Editing a nanobody against a DUF2283 protein

The target was a DUF2283 domain-containing protein from an Anaerolineae bacterium: MTPYTHDYHRDADILEVFFADEEATAAVHLTPDIVLHFRAEDGRAISLIFNNFSHLARPDEYGPRAFRLEAEQWPEPLRAVVWRILTSAPANEWLVISSYYPPRVRRAIPLAAVRPVHVPAAL

The starting nanobody, numbered sequentially like the target, was: QVQLVESGGGLVQAGGSLRLSCAASGFTVSNYNMYWYRQAPGKEREWVAAIIIIIDSTEYADSVKGRFTISRDNAKNTVYLQMNSLKPEDTAVYYCYVFKRRSYWGQGTQVTVSA

Structure prediction before any mutation:
């Protein structure tokens, strides 16, 4: 069994990535364009759904484009399990997590990028 | 077992309306993006509409925007495609589709729009 399967709907610009064949019990919007479905009870990742995928995956001159994770919009009881999912296999095989420290903001801003192996060369 | 069964196709005059239904079993439609595709004779299957769980939003191919509306009824586990202002170029077999670790397609329903 592969760790994930995926399907990209080119005309709709939607990418669906599935990690497990179970029904999710919870979902959070990582951004307005990305949803993580998971089982909150045991922290099992079920799927990542990307709208506007070509925009999210579009590289810049230094590599994959980083985008801001809107963790403050996630329900507070779910934040810890979501972070554990994002930093563990299988989700971390799709997204790399990093931090940005703006000079005038005292809080790190969490960022993510789609790993380059998953970005089509023709984007 | 995932199954998708389309219905509601038929023959209609240009300018008319039809509502297609996709009855789903083996999964809960509200947990997945649901899609309509169509295939005219001699052409590749093309995307028509999607209902997206992320923001309860809908997306449409340019050729059908403003005329077609995708919706769902979670109690009936059913997805609909309301097709208004039909044109002869809308003639095709319409398919319901879901990706749940693999692709699942319905058997399709024929829509024929006469001039």
């Amino acid at each position: 069994m592969t760790p994930y399967t995926h399907d990209y709907h080119r005309d709709a610009d939607i990418l669906e990535v599935f990690f497990a064949d179970e029904e999710a019990t919870a979902a959070v919007h990582l951004t307005p364009d990305i949803v993580l479905h998971f089982r909150a009870e045991d922290g099992r990742a079920i799927s990542l759904i990307f709208n506007n995928f070509s925009h999210l995956a579009r590289p810049d001159e230094y590599g994959p484009r980083a985008f801001r994770l809107e963790a403050e919009q996630w329900p507070e009881p779910l934040r810890a399990v979501v972070w554990r999912i994002l930093t563990s296999a299988p989700a971390n095989e799709w997204l790399v997590i990093s931090s940005y420290y703006p000079p005038r903001v005292r809080r790190a801003i969490p960022l993510a990028a789609v790993r380059p192996v998953h970005v089509p060369a023709a984007l | 077992q995932v199954q998708l069964v389309e219905s509601g196709g038929g023959l209609v005059q240009a300018g008319g309306s039809l509502r297609l239904s996709c009855a789903a079993s083996g999964f809960t439609v509200s947990n997945y993006n649901m899609y309509w595709y169509r295939q005219a004779p001699g052409k590749e299957r093309e995307w028509v509409a999607a209902i997206i769980i992320i923001i309860d939003s809908t997306e449409y191919a340019d050729s059908v925007k403003g005329r077609f509306t995708i919706s769902r009824d979670n109690a009936k586990n059913t997805v609909y495609l309301q097709m208004n202002s039909l044109k002869p170029e809308d003639t095709a077999v319409y398919y319901c589709y879901v990706f749940k670790r693999r692709s699942y397609w319905g058997q399709g329903t024929q829509v024929t729009v006469s001039a």

All structures and binding effects here were computed, and none is an experimental finding.

We began with N31L in the binder's CDR1. Asn31 had no contacts we could trust, since the starting nanobody could not be placed reliably. The predicted binding outlook was strongly positive. Leu31 lay against the target's Glu23, probably covering the nonpolar stem of that side chain, and this mutant became the running best.

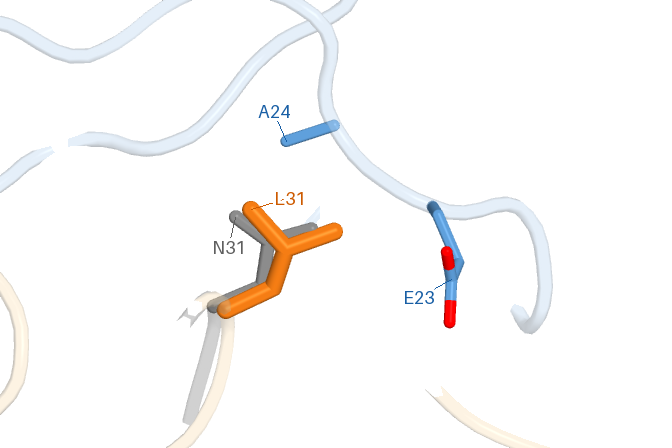
N31L beside target Glu23 and Ala24, with the old side chain gray, the new one orange and target residues blue. Throughout, dashed lines are the polar contacts of just the one model drawn; a bond that most other predictions lack is treated as absent in the text.

Next came T28D in CDR1 with I52P in CDR2. Thr28 had hydrogen-bonded to target Glu23 through side chain and backbone, and Ile52 had touched target Ile14. With both applied, predicted binding was greatly reduced. No dependable pose remained. Aspartate might repel Glu23 and proline might distort CDR2, but we could not separate the two.

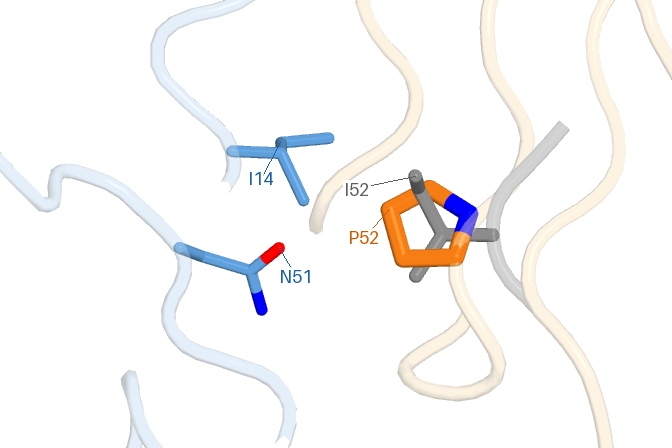
I52P near target Ile14 and Asn51.

Y35T replaced a CDR1 tyrosine that rested on target His9 and Glu16 and hydrogen-bonded to both. Under this edit, the modelled interface became much weaker. The binder's placement grew uncertain, probably because threonine, despite its hydroxyl, was too short to reach those partners.

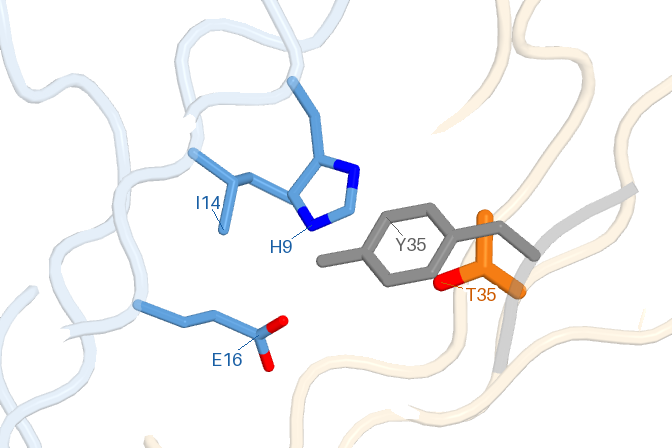
Y35T near target His9, Ile14 and Glu16.

I55L changed a CDR2 residue that only grazed target His29. The computed outlook was neutral. Leucine brushed His29, Pro32 and Asn51 on the target, apparently too lightly to matter, and we kept the running best.

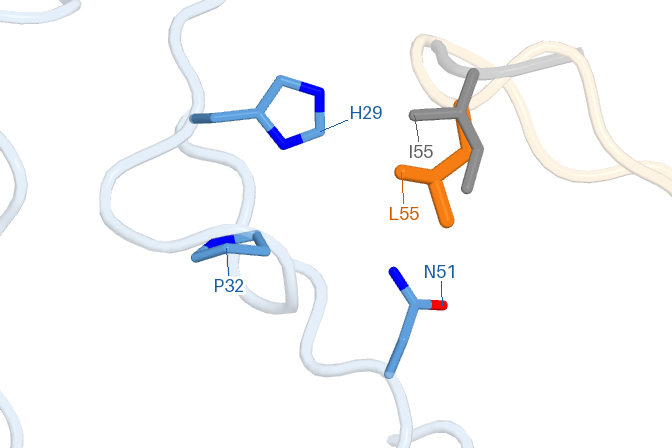
I55L near target His29, Pro32 and Asn51.

In CDR3 we tried R101S. Arg101 had hydrogen-bonded to the target backbone at Thr2, Phe18 and Phe19, bonded to Thr5 through its own backbone, and lain along Thr5, Phe18, Ala20 and Asp21. With serine there, expected binding fell sharply. No credible pose emerged, suggesting that this site needed a large side chain.

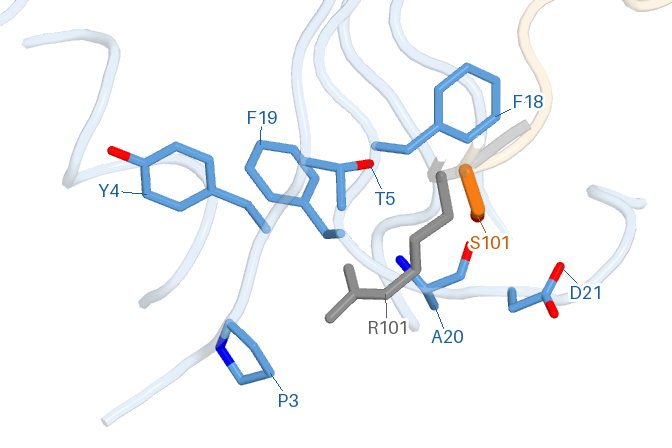
R101S near target Thr5 and Phe18 through Asp21.

I53S and I55D came together in CDR2, where Ile53 leaned on target His37 and Ile55 skimmed His29. The interface was predicted to become stronger. Ser53 hydrogen-bonded to His37, while Asp55 still made little contact. The binder's Ile54 gained target Val28, though Arg101 eased off Thr5. Polar residues may have suited these histidines, but neither edit could claim the gain alone. Both entered the running best.

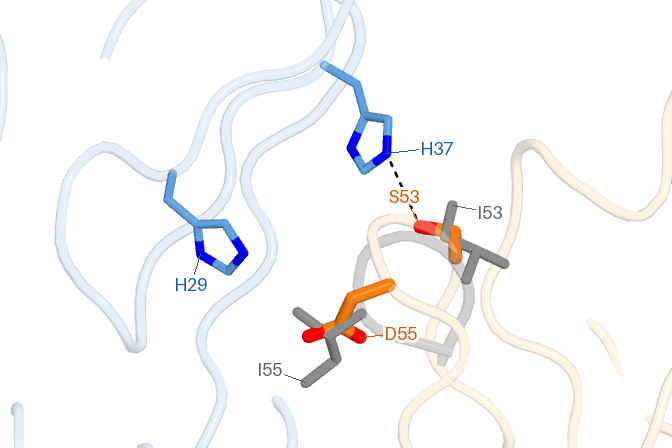
I53S and I55D near target His29 and His37.

We then paired L31Y with R101H. Leu31 had covered target Glu23, while Arg101 had bonded to Thr5 and Phe19 and touched Ala20 and Asp21. The predicted outlook was essentially unchanged. Tyr31 still covered Glu23. His101 kept the Thr5 backbone bond, lost the Phe19 bond and lay against Thr5, Phe18, Ala20 and Asp21. The binder's Lys100 traded a hydrogen bond to Asp21's backbone for a salt bridge. Rings seemed tolerable, although opposing effects might have cancelled, and neither edit was kept.

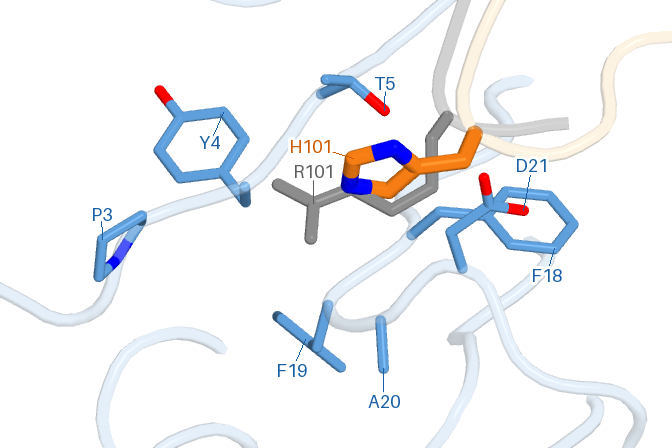
R101H near target Thr5 and Phe18 through Asp21.

Y35I returned to the tyrosine that bonded to target His9 and Glu16. With this edit, computed binding was heavily reduced. Isoleucine touched only His9 and formed neither hydrogen bond. Elsewhere the binder's Asn33 picked up a bond to Glu16, and its Tyr32 left Glu23. Taken with threonine, this suggested that the position needed both reach and a polar tip.

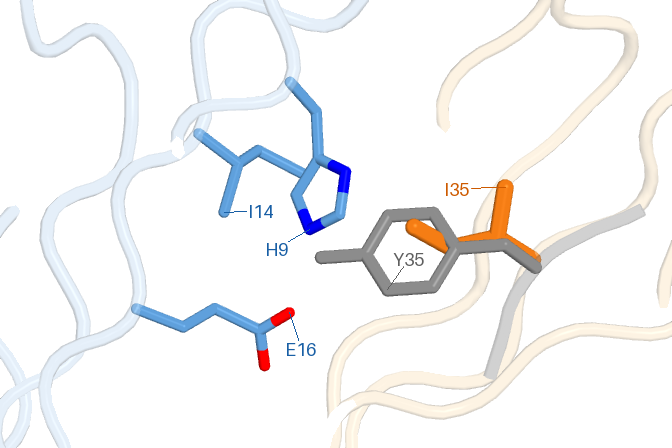
Y35I near target His9, Ile14 and Glu16.

S53Q lengthened the binder residue that hydrogen-bonded to target His37. The modelled interface became weaker. Glutamine kept that bond and even added contact with the histidine, but neighbouring Ile54 came off target Ala27 and Val28. The extra bulk probably pushed CDR2 away from that nonpolar patch.

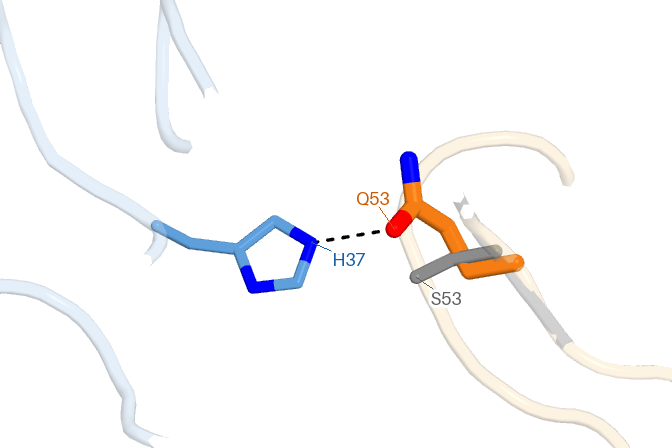
S53Q beside target His37.

Y32N removed a CDR1 ring that sat against target Phe18 and Glu23. The computed outlook was negative. Asparagine scarcely reached Phe18, and the binder's Lys100 lost its bond to the backbone of target Asp21. The ring had likely filled space that a small amide could not.

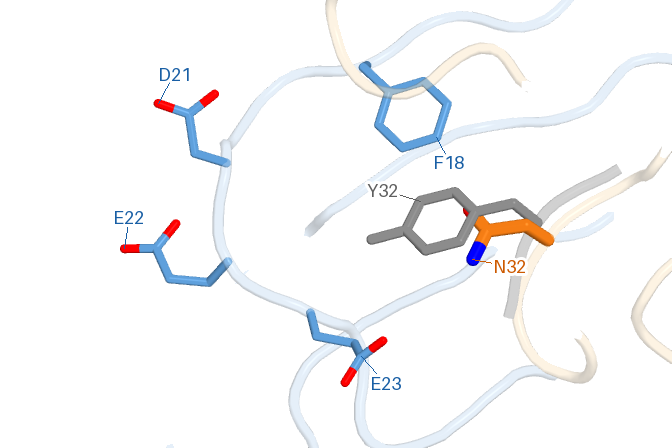
Y32N near target Phe18 and Asp21 through Glu23.

R102L altered a CDR3 arginine with only glancing contact to target Thr5. With leucine in place, predicted binding was maintained. The new residue made no lasting contact, so this position seemed to contribute little, and the running best stood.

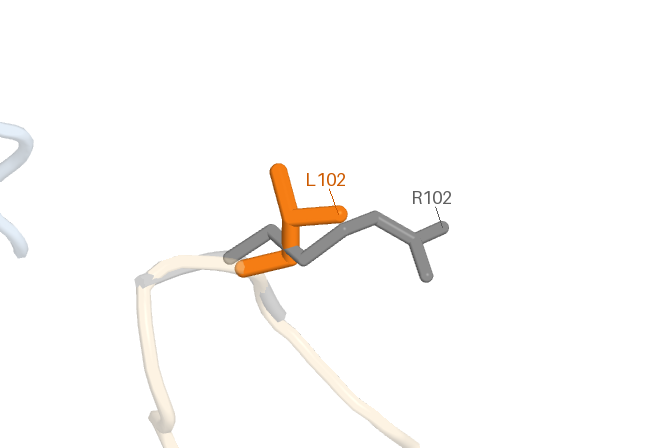
R102L, with no target residue close enough to draw.

L31N put asparagine back where the binder's leucine covered target Glu23. Under this reversal, the interface was expected to weaken. Asn31 and Tyr32 each hydrogen-bonded to Glu23, and Lys100 formed a salt bridge with target Asp21, but Thr28 lost its hold on Glu23. The new polar contacts apparently did not repay the loss of that grip and the leucine's cover.

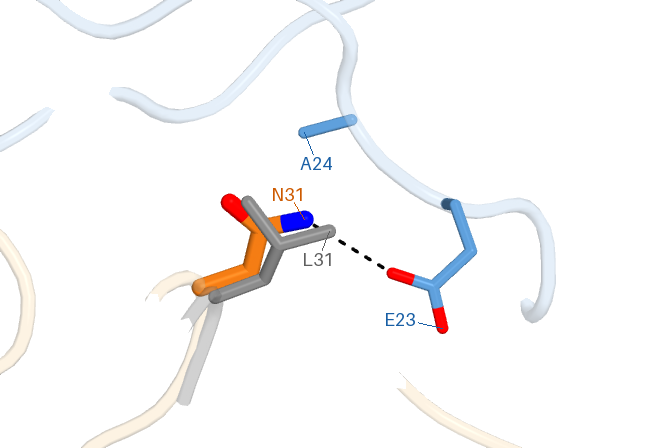
L31N beside target Glu23 and Ala24.

T28I came with I54V. Thr28 had bonded to target Glu23, and Ile54 had nestled against target Ala27, Val28, His29 and Val35. The predicted outlook was strongly negative. Both new residues made only faint contact, although the binder's Tyr32 gained a bond to Glu23 and its Asp55 one to His29. Losing the hydroxyl, shortening the nonpolar side chain, or both could have been responsible.

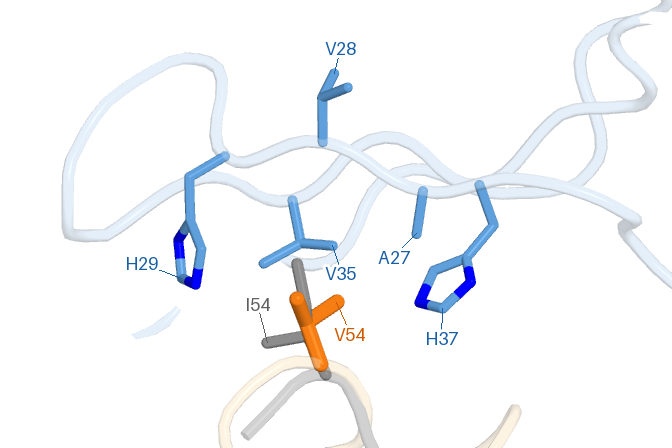
I54V near target Ala27, Val28, His29, Val35 and His37.

Another mutant combined L31N with S103N in CDR3. Leu31 had rested on target Glu23, and Ser103 had just brushed target Asp7. With the pair applied, modelled binding dropped steeply. Asn31 bonded to Glu23 and the backbone of Ala24, and Tyr32 again bonded to Glu23 as Thr28 let go. Asn103 had no steady partner. The fall exceeded that for L31N alone, pointing to an added cost from S103N that the contacts did not explain.

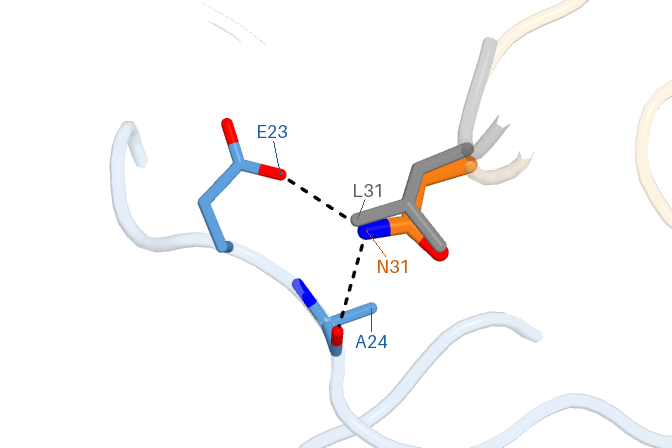
L31N, from the double mutant, beside target Glu23 and Ala24.

T28M changed only the binder threonine that hydrogen-bonded to target Glu23. The computed interface became far weaker. Methionine hardly met Glu23, and the side-chain and backbone bonds both vanished. A small hydroxyl-bearing residue seemed important here, consistent with the mutants containing Asp28 and Ile28.

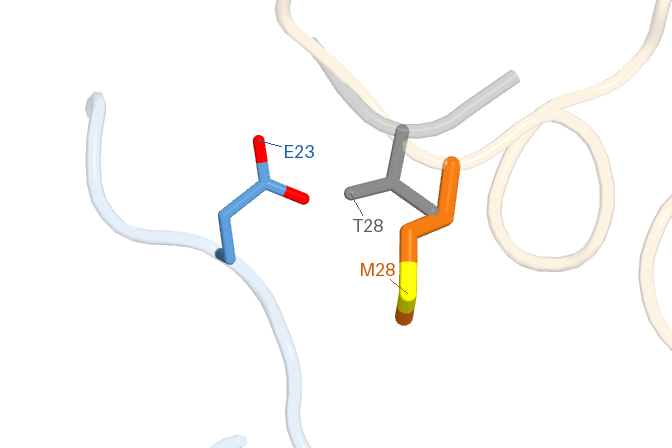
T28M beside target Glu23.

N33D put a charge on a CDR1 residue that lay against target Glu16. The predicted outlook was very unfavorable. The complex could no longer be modelled reliably. The shape had hardly changed, so repulsion between neighbouring carboxylates was the likely cause.

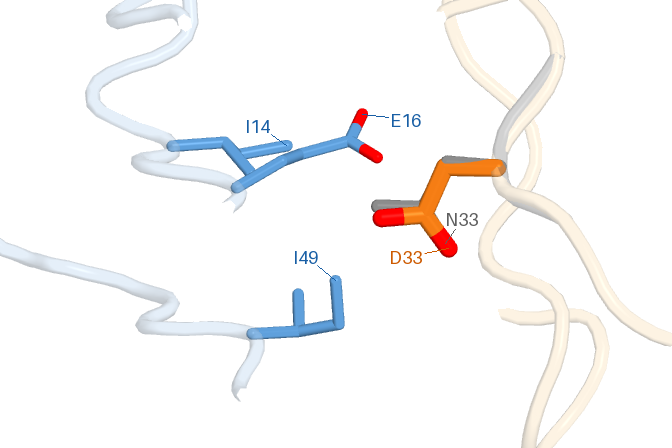
N33D laid onto the earlier design's pose, near target Ile14, Glu16 and Ile49.

I52F enlarged a CDR2 residue that by now only skirted target Ile14 and Asn51. With phenylalanine there, expected binding held level. The ring settled against both, while the binder's Asn33 exchanged close packing on target Glu16 for a hydrogen bond. The contacts did not reveal why the added surface brought no gain, and the edit was left behind.

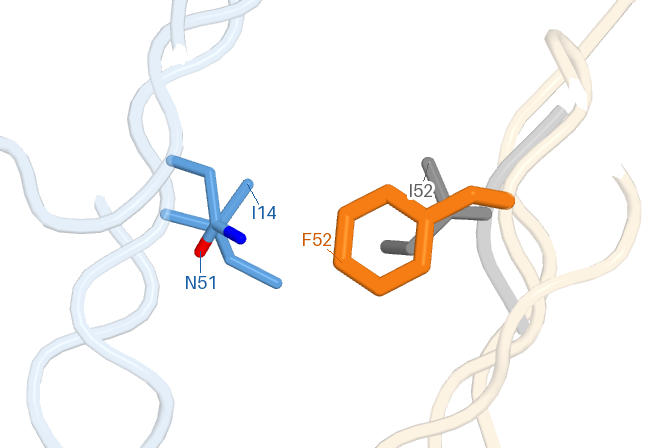
I52F near target Ile14 and Asn51.

R101Y replaced the arginine that bonded to target Thr5 and Phe19 and touched Ala20 and Asp21. The modelled interface became stronger. Tyrosine lost the Phe19 hydrogen bond but kept the backbone bond to Thr5 and spread across Thr5, Phe18, Phe19, Ala20 and Asp21. The binder's Asp55 bonded to target His29, and Lys100 swapped its bond to Asp21's backbone for a salt bridge. A broad ring probably fitted this partly aromatic surface better than a flexible chain, and the edit joined the running best.

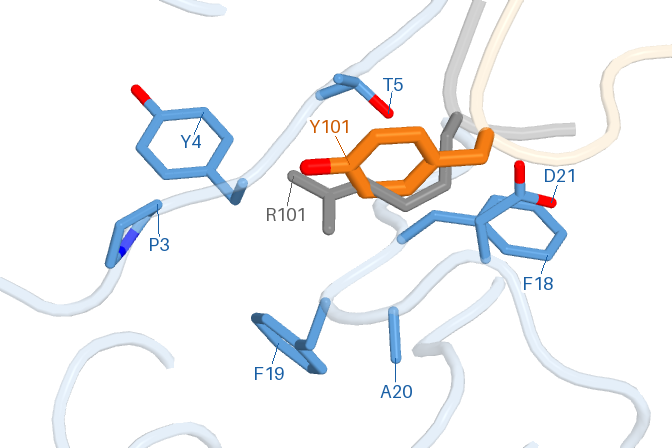
R101Y near target Thr5 and Phe18 through Asp21.

F99K and Y101N replaced two CDR3 rings. Phe99 had contacted target Thr5, His6, Asp7, Glu16 and Phe18, and Tyr101 had covered Thr5 and Phe18 through Asp21. The computed outlook was sharply negative. Lys99 lost Thr5, while Asn101 retained only its backbone bond to Thr5 and contact with Asp21. The binder's Tyr32 left Glu23, and the Lys100 salt bridge disappeared. Lost aromatic surface was a plausible cause, though we could not divide it between the edits.

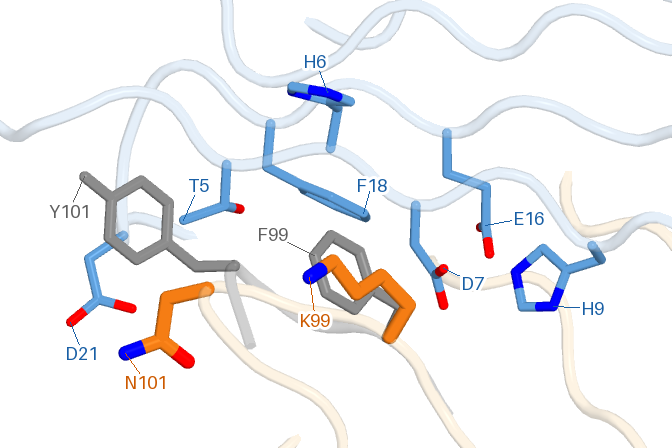
F99K and Y101N near target Thr5, His6, Asp7, Glu16, Phe18 and Asp21.

The best design overall carried N31L, I53S, I55D and R101Y, with a well-defined modelled interface and far better predicted binding than the start: QVQLVESGGGLVQAGGSLRLSCAASGFTVSLYNMYWYRQAPGKEREWVAAIISIDDSTEYADSVKGRFTISRDNAKNTVYLQMNSLKPEDTAVYYCYVFKYRSYWGQGTQVTVSA

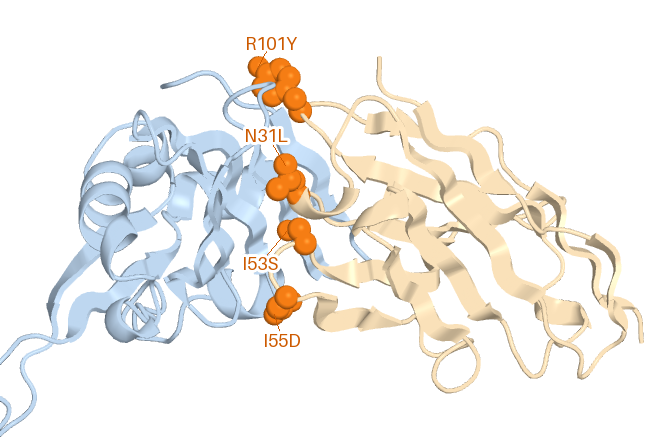
The whole final complex, with the target pale blue, the binder pale orange and side chains that differ from the start as orange spheres.

So what did this target want? In CDR1, the predictions favored threonine at 28 to hydrogen-bond to target Glu23, leucine at 31 to cover it, and tyrosine at 32 to span Glu23 and Phe18. They favored neutral Asn33 beside target Glu16, with Tyr35 reaching both Glu16 and His9.

In CDR3, they favored a large side chain at 101, with tyrosine the best tried. Phe99 and Lys100 lay alongside it, the lysine paired with target Asp21, though neither was tested alone. In CDR2, the preferred combination was small, polar Ser53 at target His37, Ile54 on the patch around Val28 and Val35, and Asp55 near His29. The binder's Tyr37, Trp47 and Tyr97, never varied, added contacts around target Asp7, His9, Asp11 and Ala12.

The predictions argued against an acid beside Glu16, against giving up the hydroxyl at 28, against shrinking residues 32, 35 or 101, and against glutamine at 53. Extra contacts alone were a poor guide, because several mutants gained them while loosening the ones that seemed to matter more.